# Designing a minibinder for an FMN-binding regulator

The target is an FMN-binding negative transcriptional regulator from Pseudomonadota.

Target sequence: MYIPKHFQDNDQQSLFNTIQQIQTANLVTQHPSGLIATYLPLYLEQAEGAQGTLYGHIAKANTQWQQPLTTTEALAIFTGPDGYITPSWYPTKKIHHKEVPTWNYIAVHTYGTIEFIEEPNTLLDIVTKLTNANEENRQQPWQVSDAPQEYIQAMLKAIIGVKITINKIEGKRKLSQNKTPENQQGVIQGLTNSEKATDKQLAALMQNKP

Starting binder sequence: GMSPGDRARWEELKRQVASLAQQIIDILRASGGRLRAVFSPLVFQAVIENLDVPTIEDLEIIVKYQKIELKRLEDAQ

The predicted pose of the binder on its target:
């Protein structure tokens, strides 16, 4: 990903937080037939591996796992909110017509080693991690030991587990950081007043920066 | 090919699994994490979305246990 210095996110904890806030990604793998991508939820386990591990699942009918990989390297693309930034939101626009339209957005790319998982009990552990990550409940995590094996095997026959050991993370936060404070405030106001939910999300990200 | 009788049974079992799984998902979500099934809502949803993969035998097993789970969850509600 091309990342100008103004927009670079180099802080690992910030990158992890962004991944967890976006939650979904396009997962890209390379095959002799070309590239295959799947859009899916991915759970980040920050404590597993030097740069974290991503877990997910895909349909067993998905060709992405059925075809051999040319490389085990996989790209996961976490795309955050995006929005058009009209020059009319810049206070300086009224003085001259030099400001040009642009887009604000956030994105994170992870590069890692992918494994596909068929074994039912390992697969159940993966989906339990996904469930527990989305629960704010204080109750005890779900346990596999009490489940009838034939039920586990029949229910999980339709899915394949995904594990990605992260080797590299790149983050971009294009949020008008290269503009004057006055113009940034104009953008925040314009986005806040928009009817689009994603524009409001961008406004909040600009106000609460980090 | 699947016989017409086996196809009709397979289609009926898929409808039952989808209905039972959705009812379980709804109870689990409404409980705000207080109630538990054998699987998370994500697993039940994945099964609903991929019902063409399990065999008739698999679907019969799923229906059996989903009925047991649903009854237990309804009683605990």
């Amino acid at each position: 990903m091309y990342i100008p210095k103004h927009f670079q996110d180099n802080d690992q904890q910030s990158l992890f937080n962004t991944i967890q806030q976006i939650q979904t990604a396009n997962l890209v793998t390379q095959h002799p037939s070309g590239l295959i991508a799947t859009y899916l939820p991915l759970y980040l386990e920050q404590a597993e591996g030097a740069q974290g591990t991503l877990y997910g699942h895909i349909a067993k009918a998905n060709t992405q796992w059925q075809q051999p990989l040319t490389t085990t390297e996989a790209l996961a693309i976490f795309t955050g909110p995006d929005g058009y930034i009209t020059p009319s939101w810049y206070p300086t626009k009224k003085i001259h017509h030099k400001e040009v339209p642009t887009w604000n957005y956030i994105a994170v790319h992870t590069y890692g080693t992918i494994e596909f998982i068929e074994e039912p009990n390992t697969l159940l552990d993966i989906v339990t991690k996904l469930t527990n990550a989305n629960e704010e409940n204080r109750q005890q995590p779900w346990q596999v030991s009490d489940a009838p094996q034939e039920y586990i095997q029949a229910m999980l026959k339709a899915i394949i587990g995904v594990k990605i050991t992260i080797n590299k993370i790149e983050g971009k936060r294009k949020l008008s950081q290269n503009k004057t404070p006055e113009n940034q405030q104009g953008v925040i106001q314009g986005l806040t007043n928009s009817e689009k939910a994603t524009d409001k999300q961008l406004a909040a990200l600009m106000q609460n920066k980090p | 090919g699947m016989s017409p009788g086996d196809r009709a049974r397979w289609e009926e079992l898929k409808r039952q699994v989808a209905s039972l799984a959705q009812q379980i998902i709804d109870i689990l979500r409404a409980s705000g994490g207080r109630l538990r099934a054998v699987f998370s809502p994500l697993v039940f949803q994945a099964v609903i979305e991929n019902l063409d993969v399990p065999t008739i035998e698999d679907l019969e097993i799923i229906v059996k246990y989903q009925k047991i789970e649903l009854k237990r969850l309804e009683d605990a509600q």

All structures and binding effects described here are computed, and none is measured.

## The binder's loop and neighboring helices

Would you expect G32→S + F39→R + K64→G to help this binder engage the target? No, it is predicted to hinder engagement severely, and the starting binder remains the template, the best design so far on which the next is built. Binder F39 normally rests against target Y151, I152 and M155, while binder K64 forms a salt bridge with target E150. Binder G32 has no lasting partner. The new design cannot be placed reliably, but a charged arginine on that nonpolar patch is a plausible cause.

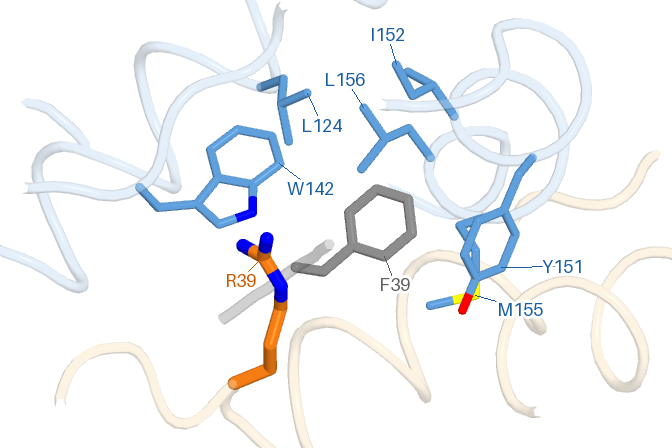
Binder F39→R is overlaid on the template's pose near target Y151, I152 and M155, with the old side chain gray, the new one orange and target residues blue. In every panel, a dashed line is a polar contact in that particular model; a bond that most other predictions lack is treated as absent in the text.

Should R36→H + Y65→V be avoided? Yes, predicted binding drops sharply. In the template, R36 hydrogen-bonds to the backbone of target Q140 and P141 and leans on W142. Binder Y65 covers target P148, E150 and Y151 and hydrogen-bonds to E150. No dependable complex emerges, perhaps because both replacements are too short to keep these contacts.

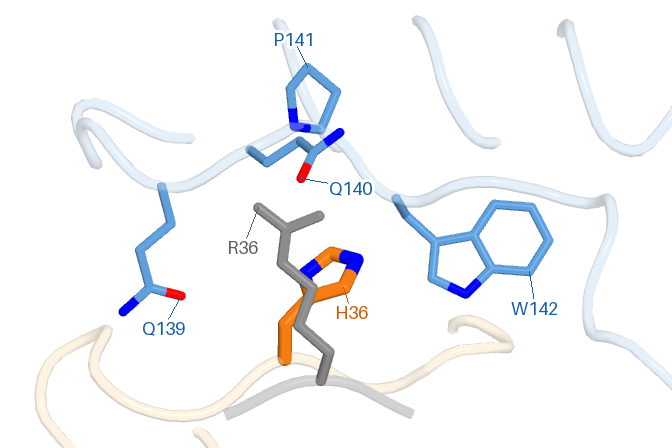
Binder R36→H is overlaid on the template's pose beside target Q140, P141 and W142.

Is the A37→F + V43→F + E69→R design a stronger binder than the template? No, it is modelled as weaker. Binder F37 meets target W142 and Y151 but lacks alanine's backbone hydrogen bond to W142. Binder F43 keeps target V127 and adds M155, L156 and I159. Binder R69 bonds to the backbone of target D146, giving up glutamate's hydrogen bond to Y151. Binder V38 also loses target Y151, and binder K64 its salt bridge, so the losses seem to outweigh the added packing.

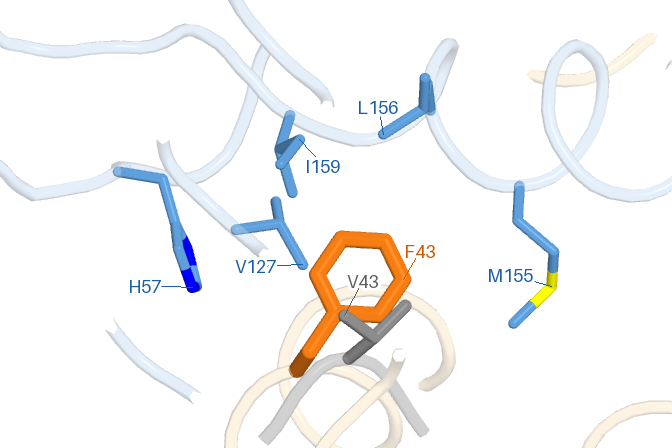
Binder V43→F is shown with target V127, M155, L156 and I159.

How does A37→W + L42→Q + E69→S affect binding? It erodes predicted binding. Binder W37 only skims the target, without the backbone bond to target W142, and binder position 42 stays in marginal contact. Binder S69 seems too short to keep the hydrogen bond to target Y151. Binder R36, V38 and K64 lose interactions too, so no single change can be blamed.

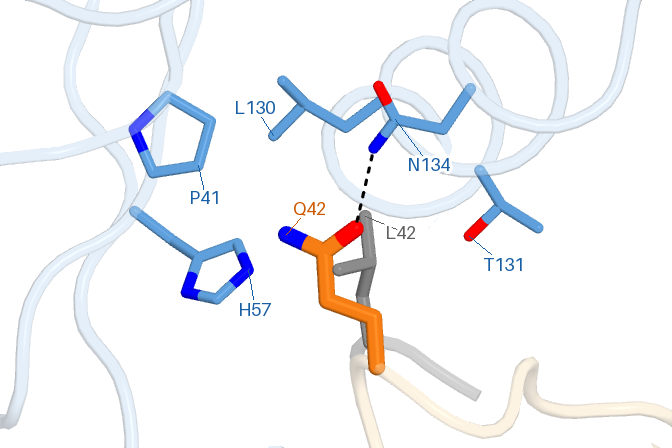
Binder L42→Q is shown with target P41, H57, L130 and N134.

Would you expect L35→F + F39→N + L42→T to help engagement? No, it is expected to hinder it greatly, leaving no trustworthy bound arrangement. Binder L35 and L42 have little or no contact in the template. Suspicion therefore falls on binder N39, a small polar substitute for the ring that lies against target Y151, I152 and M155.

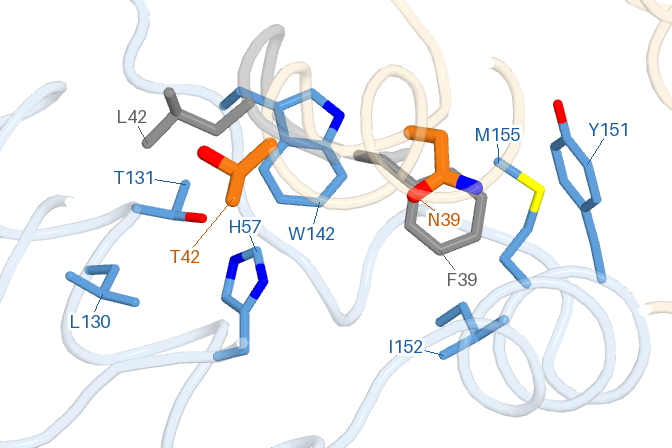
Binder F39→N + L42→T is shown with target H57, L130, Y151, I152 and M155.

Should R34→M + R36→E + F39→N be avoided? Yes, computed binding falls steeply, and the binder's placement becomes uncertain. Binder R34 has no stable contact to lose, but the F39 ring is again removed. Glutamate at binder position 36 also cannot donate arginine's hydrogen bonds to the target backbone, which may compound the damage.

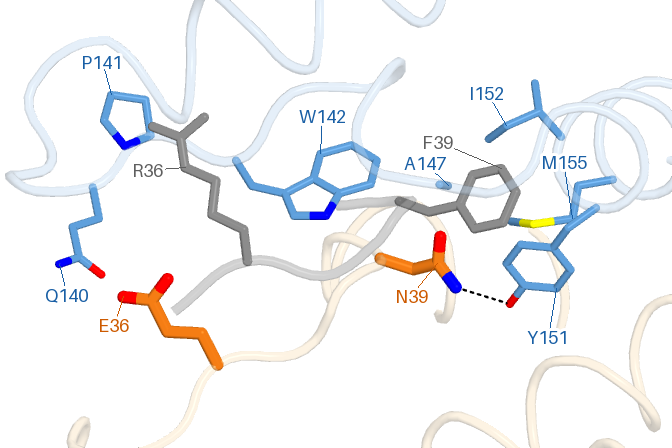
Binder R36→E + F39→N is shown with target Q140, P141, W142, Y151 and M155.

Is the V38→I + Y65→Q design stronger than the template? No, it is predicted to be weaker. Binder I38 still nestles against target W142, A147 and Y151, but the backbone bonds from binder positions 37 and 38 to target W142 disappear. Binder Q65 retains target Y151 while losing P148 and E150, suggesting that a flexible amide covers this surface less well than a ring.

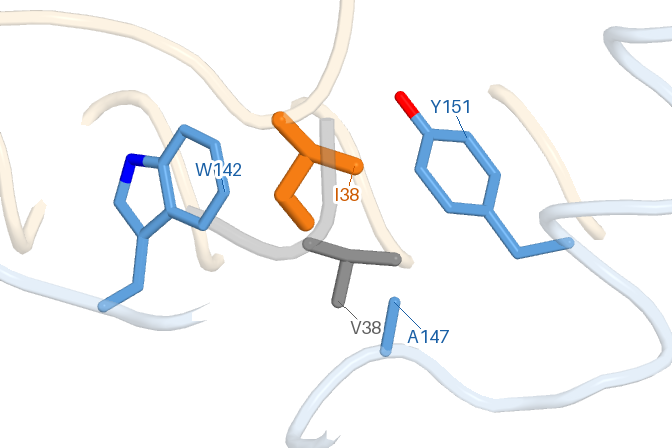
Binder V38→I is shown with target W142, A147 and Y151.

What does R34→S + R36→Y + S40→D do to binding? It erodes modelled binding severely. Binder position 34 still has no regular partner, and Y36 merely grazes target T131 instead of holding Q140, P141 and W142. Binder D40 loses serine's hydrogen bond to target T131 and brings a charge near nonpolar V127 and L130. Binder A37 and V38 also shed contacts, as though the loop has slipped.

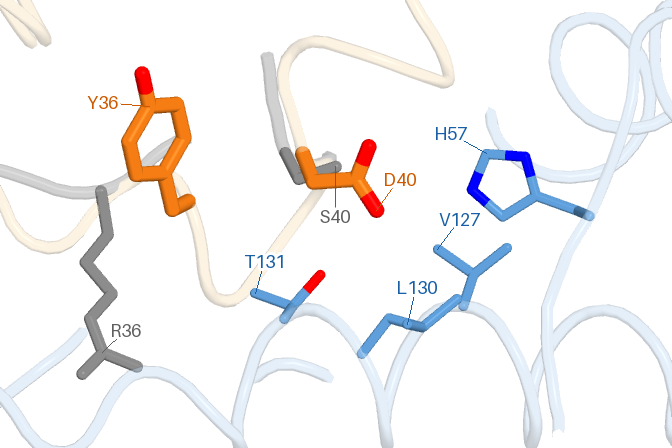
Binder R36→Y + S40→D is shown near target V127, L130 and T131, with the template overlaid on the new pose.

Would you expect A37→E + F39→W to help engagement? No, the prediction is far worse, with no credible docking. In the template, the A37 backbone bonds to target W142, and binder F39 fits against target Y151, I152 and M155. Tryptophan may be too bulky there, although the new negative charge could also be responsible.

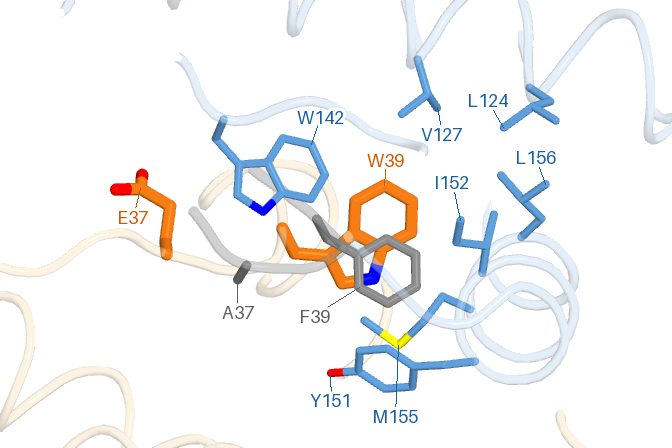
Binder A37→E + F39→W is shown with target W142, Y151, I152 and M155.

## Around target M155 and Q139

Should R34→K + I62→L be avoided? No, it boosts predicted binding, and this design becomes the template. Binder L62, in the third helix, keeps target A154 and M155 and also reaches Y151, perhaps because leucine branches farther from the backbone. In the loop, the previously unengaged position 34 now makes a backbone-to-backbone hydrogen bond with target Q139. Binder L35 gains target Q139, and binder R36 gains target N132 and R138, though some earlier loop contacts go. Either change could account for the benefit.

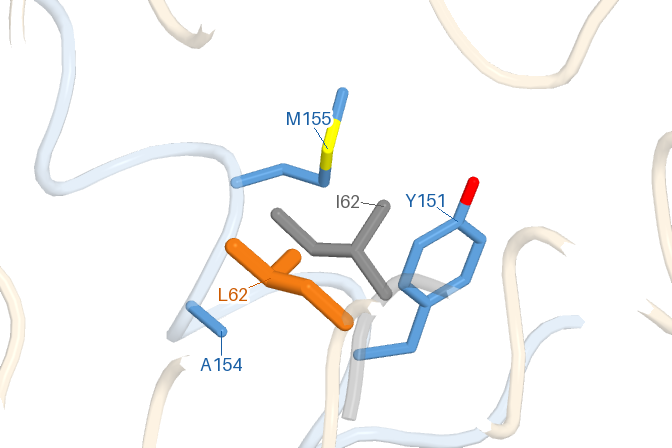
Binder I62→L is shown with target Y151, A154 and M155.

Is the L35→D + V43→F design stronger than this new template? No, it is computed to be weaker. Binder F43 presses on target V127, M155, L156 and I159, where valine makes only light contact. However, binder D35 loses leucine's contact with target Q139, and the recently gained interactions of binder K34 and R36 vanish. Extra helix packing apparently fails to compensate for a loosened loop.

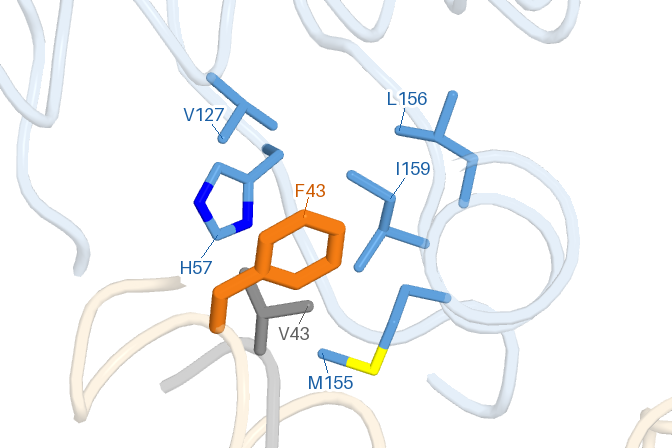
Binder V43→F is shown with target H57, V127, M155, L156 and I159.

## Around target K60 and A158

How does N50→S + P54→F + E69→D affect binding? It boosts predicted binding, and all three changes enter the template. Binder S50 hydrogen-bonds to the backbone of target K60 as well as A61, asparagine's partner, and touches A158. Where proline has no persistent contact, binder F54 lies against target K157 and A158, plausibly using lysine's nonpolar stem. Binder D69 preserves the hydrogen bond to target Y151 and packs against it and W142. The three contributions cannot be separated.

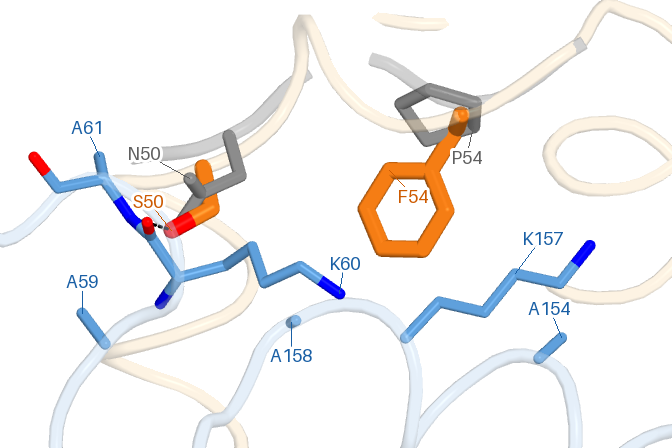
Binder N50→S + P54→F is shown with target K60, A61, K157 and A158.

Would you expect A37→V + A46→W + Q66→T to help engagement? No, it is predicted to hinder it. Binder position 37 still just brushes target W142, and binder T66 keeps target Y151. Binder W46 extends beyond target A59 to H57, I58 and I159, but binder L42, V47 and S50 each lose an interaction. The large ring may prop the second helix away from the surface.

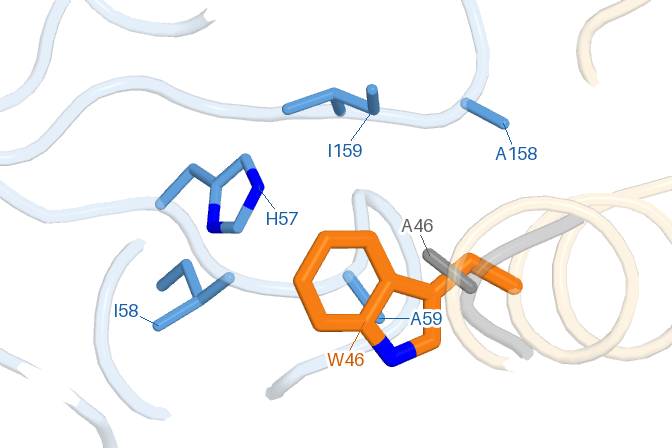
Binder A46→W is shown with target H57, I58, A59 and I159.

## The nonpolar face of the binder's helices

Should G32→Q + V43→Y be avoided? Yes, expected binding drops. Binder Q32 loses glycine's glancing contact with target R138. Binder Y43 keeps target V127, adds M155 and I159, and hydrogen-bonds to H57. Salt bridges appear elsewhere, while binder Q66 loses target Y151 and binder D69 loses target W142. These mixed contacts do not clearly explain the decline.

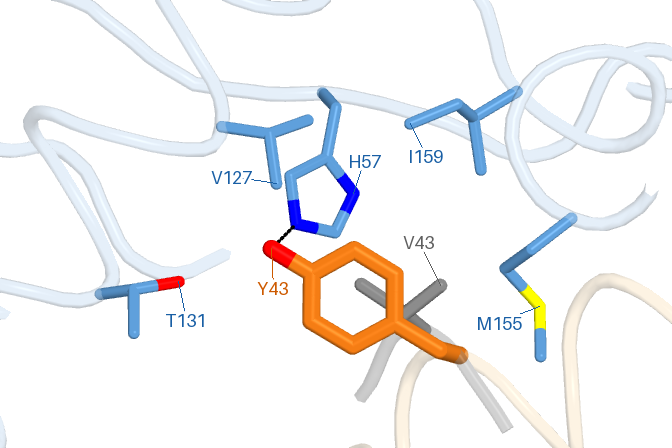
Binder V43→Y is shown with target H57, V127, M155 and I159.

Is the V47→L + L62→D design stronger than the template? No, it is predicted to be much weaker, with no reliable binding mode. In the template, V47 contacts target M155 and A158, and binder L62 covers target Y151, A154 and M155. Burying aspartate's charge there is probably costly, and the larger binder L47 may add crowding.

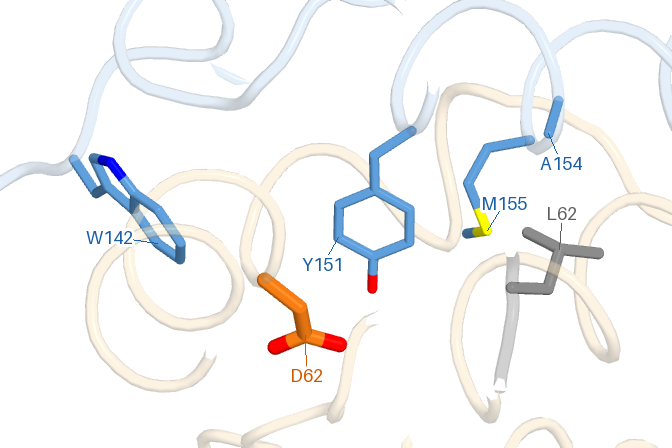
Binder L62→D is overlaid on the template's pose near target Y151, A154 and M155.

## The whole interface

The best design carries R34→K + N50→S + P54→F + I62→L + E69→D. It is predicted to bind far better than the starting binder, with a confidently modelled interface.

Its sequence: GMSPGDRARWEELKRQVASLAQQIIDILRASGGKLRAVFSPLVFQAVIESLDVFTIEDLEILVKYQKIDLKRLEDAQ

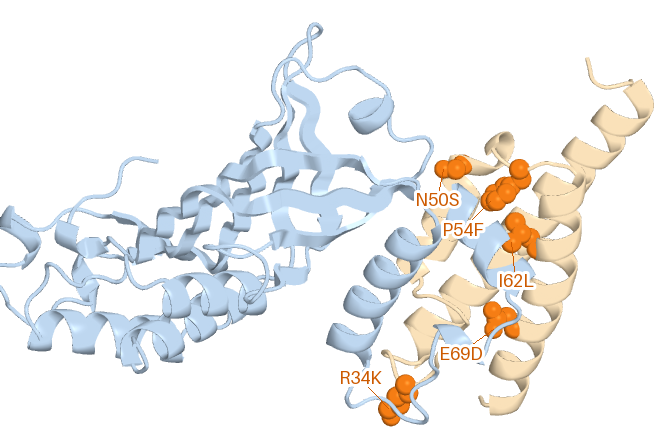
The final complex shows the target in pale blue and the binder in pale orange, with side chains that differ from the start as orange spheres.

The predictions favor a close-fitting nonpolar cover for the target helix bearing Y151, A154, M155 and A158. The binder supplies it with aromatic F39, F44, F54 and Y65 and aliphatic V38, V47 and L62. Around it, they favor small polar S50 against the backbone of target K60 and A61, an acid at binder 69 to hydrogen-bond with target Y151, and an acid at binder 58 to pair with target K157. They also favor keeping binder R36 in the loop.

Because every design combines changes, preferences at single positions are inferences. With that limit, the predictions argue against replacing binder F39, R36 or Y65, putting a negative charge at binder 35, 40 or 62, and installing bulky rings at binder 37, 43 or 46, even where those rings touch more of the target.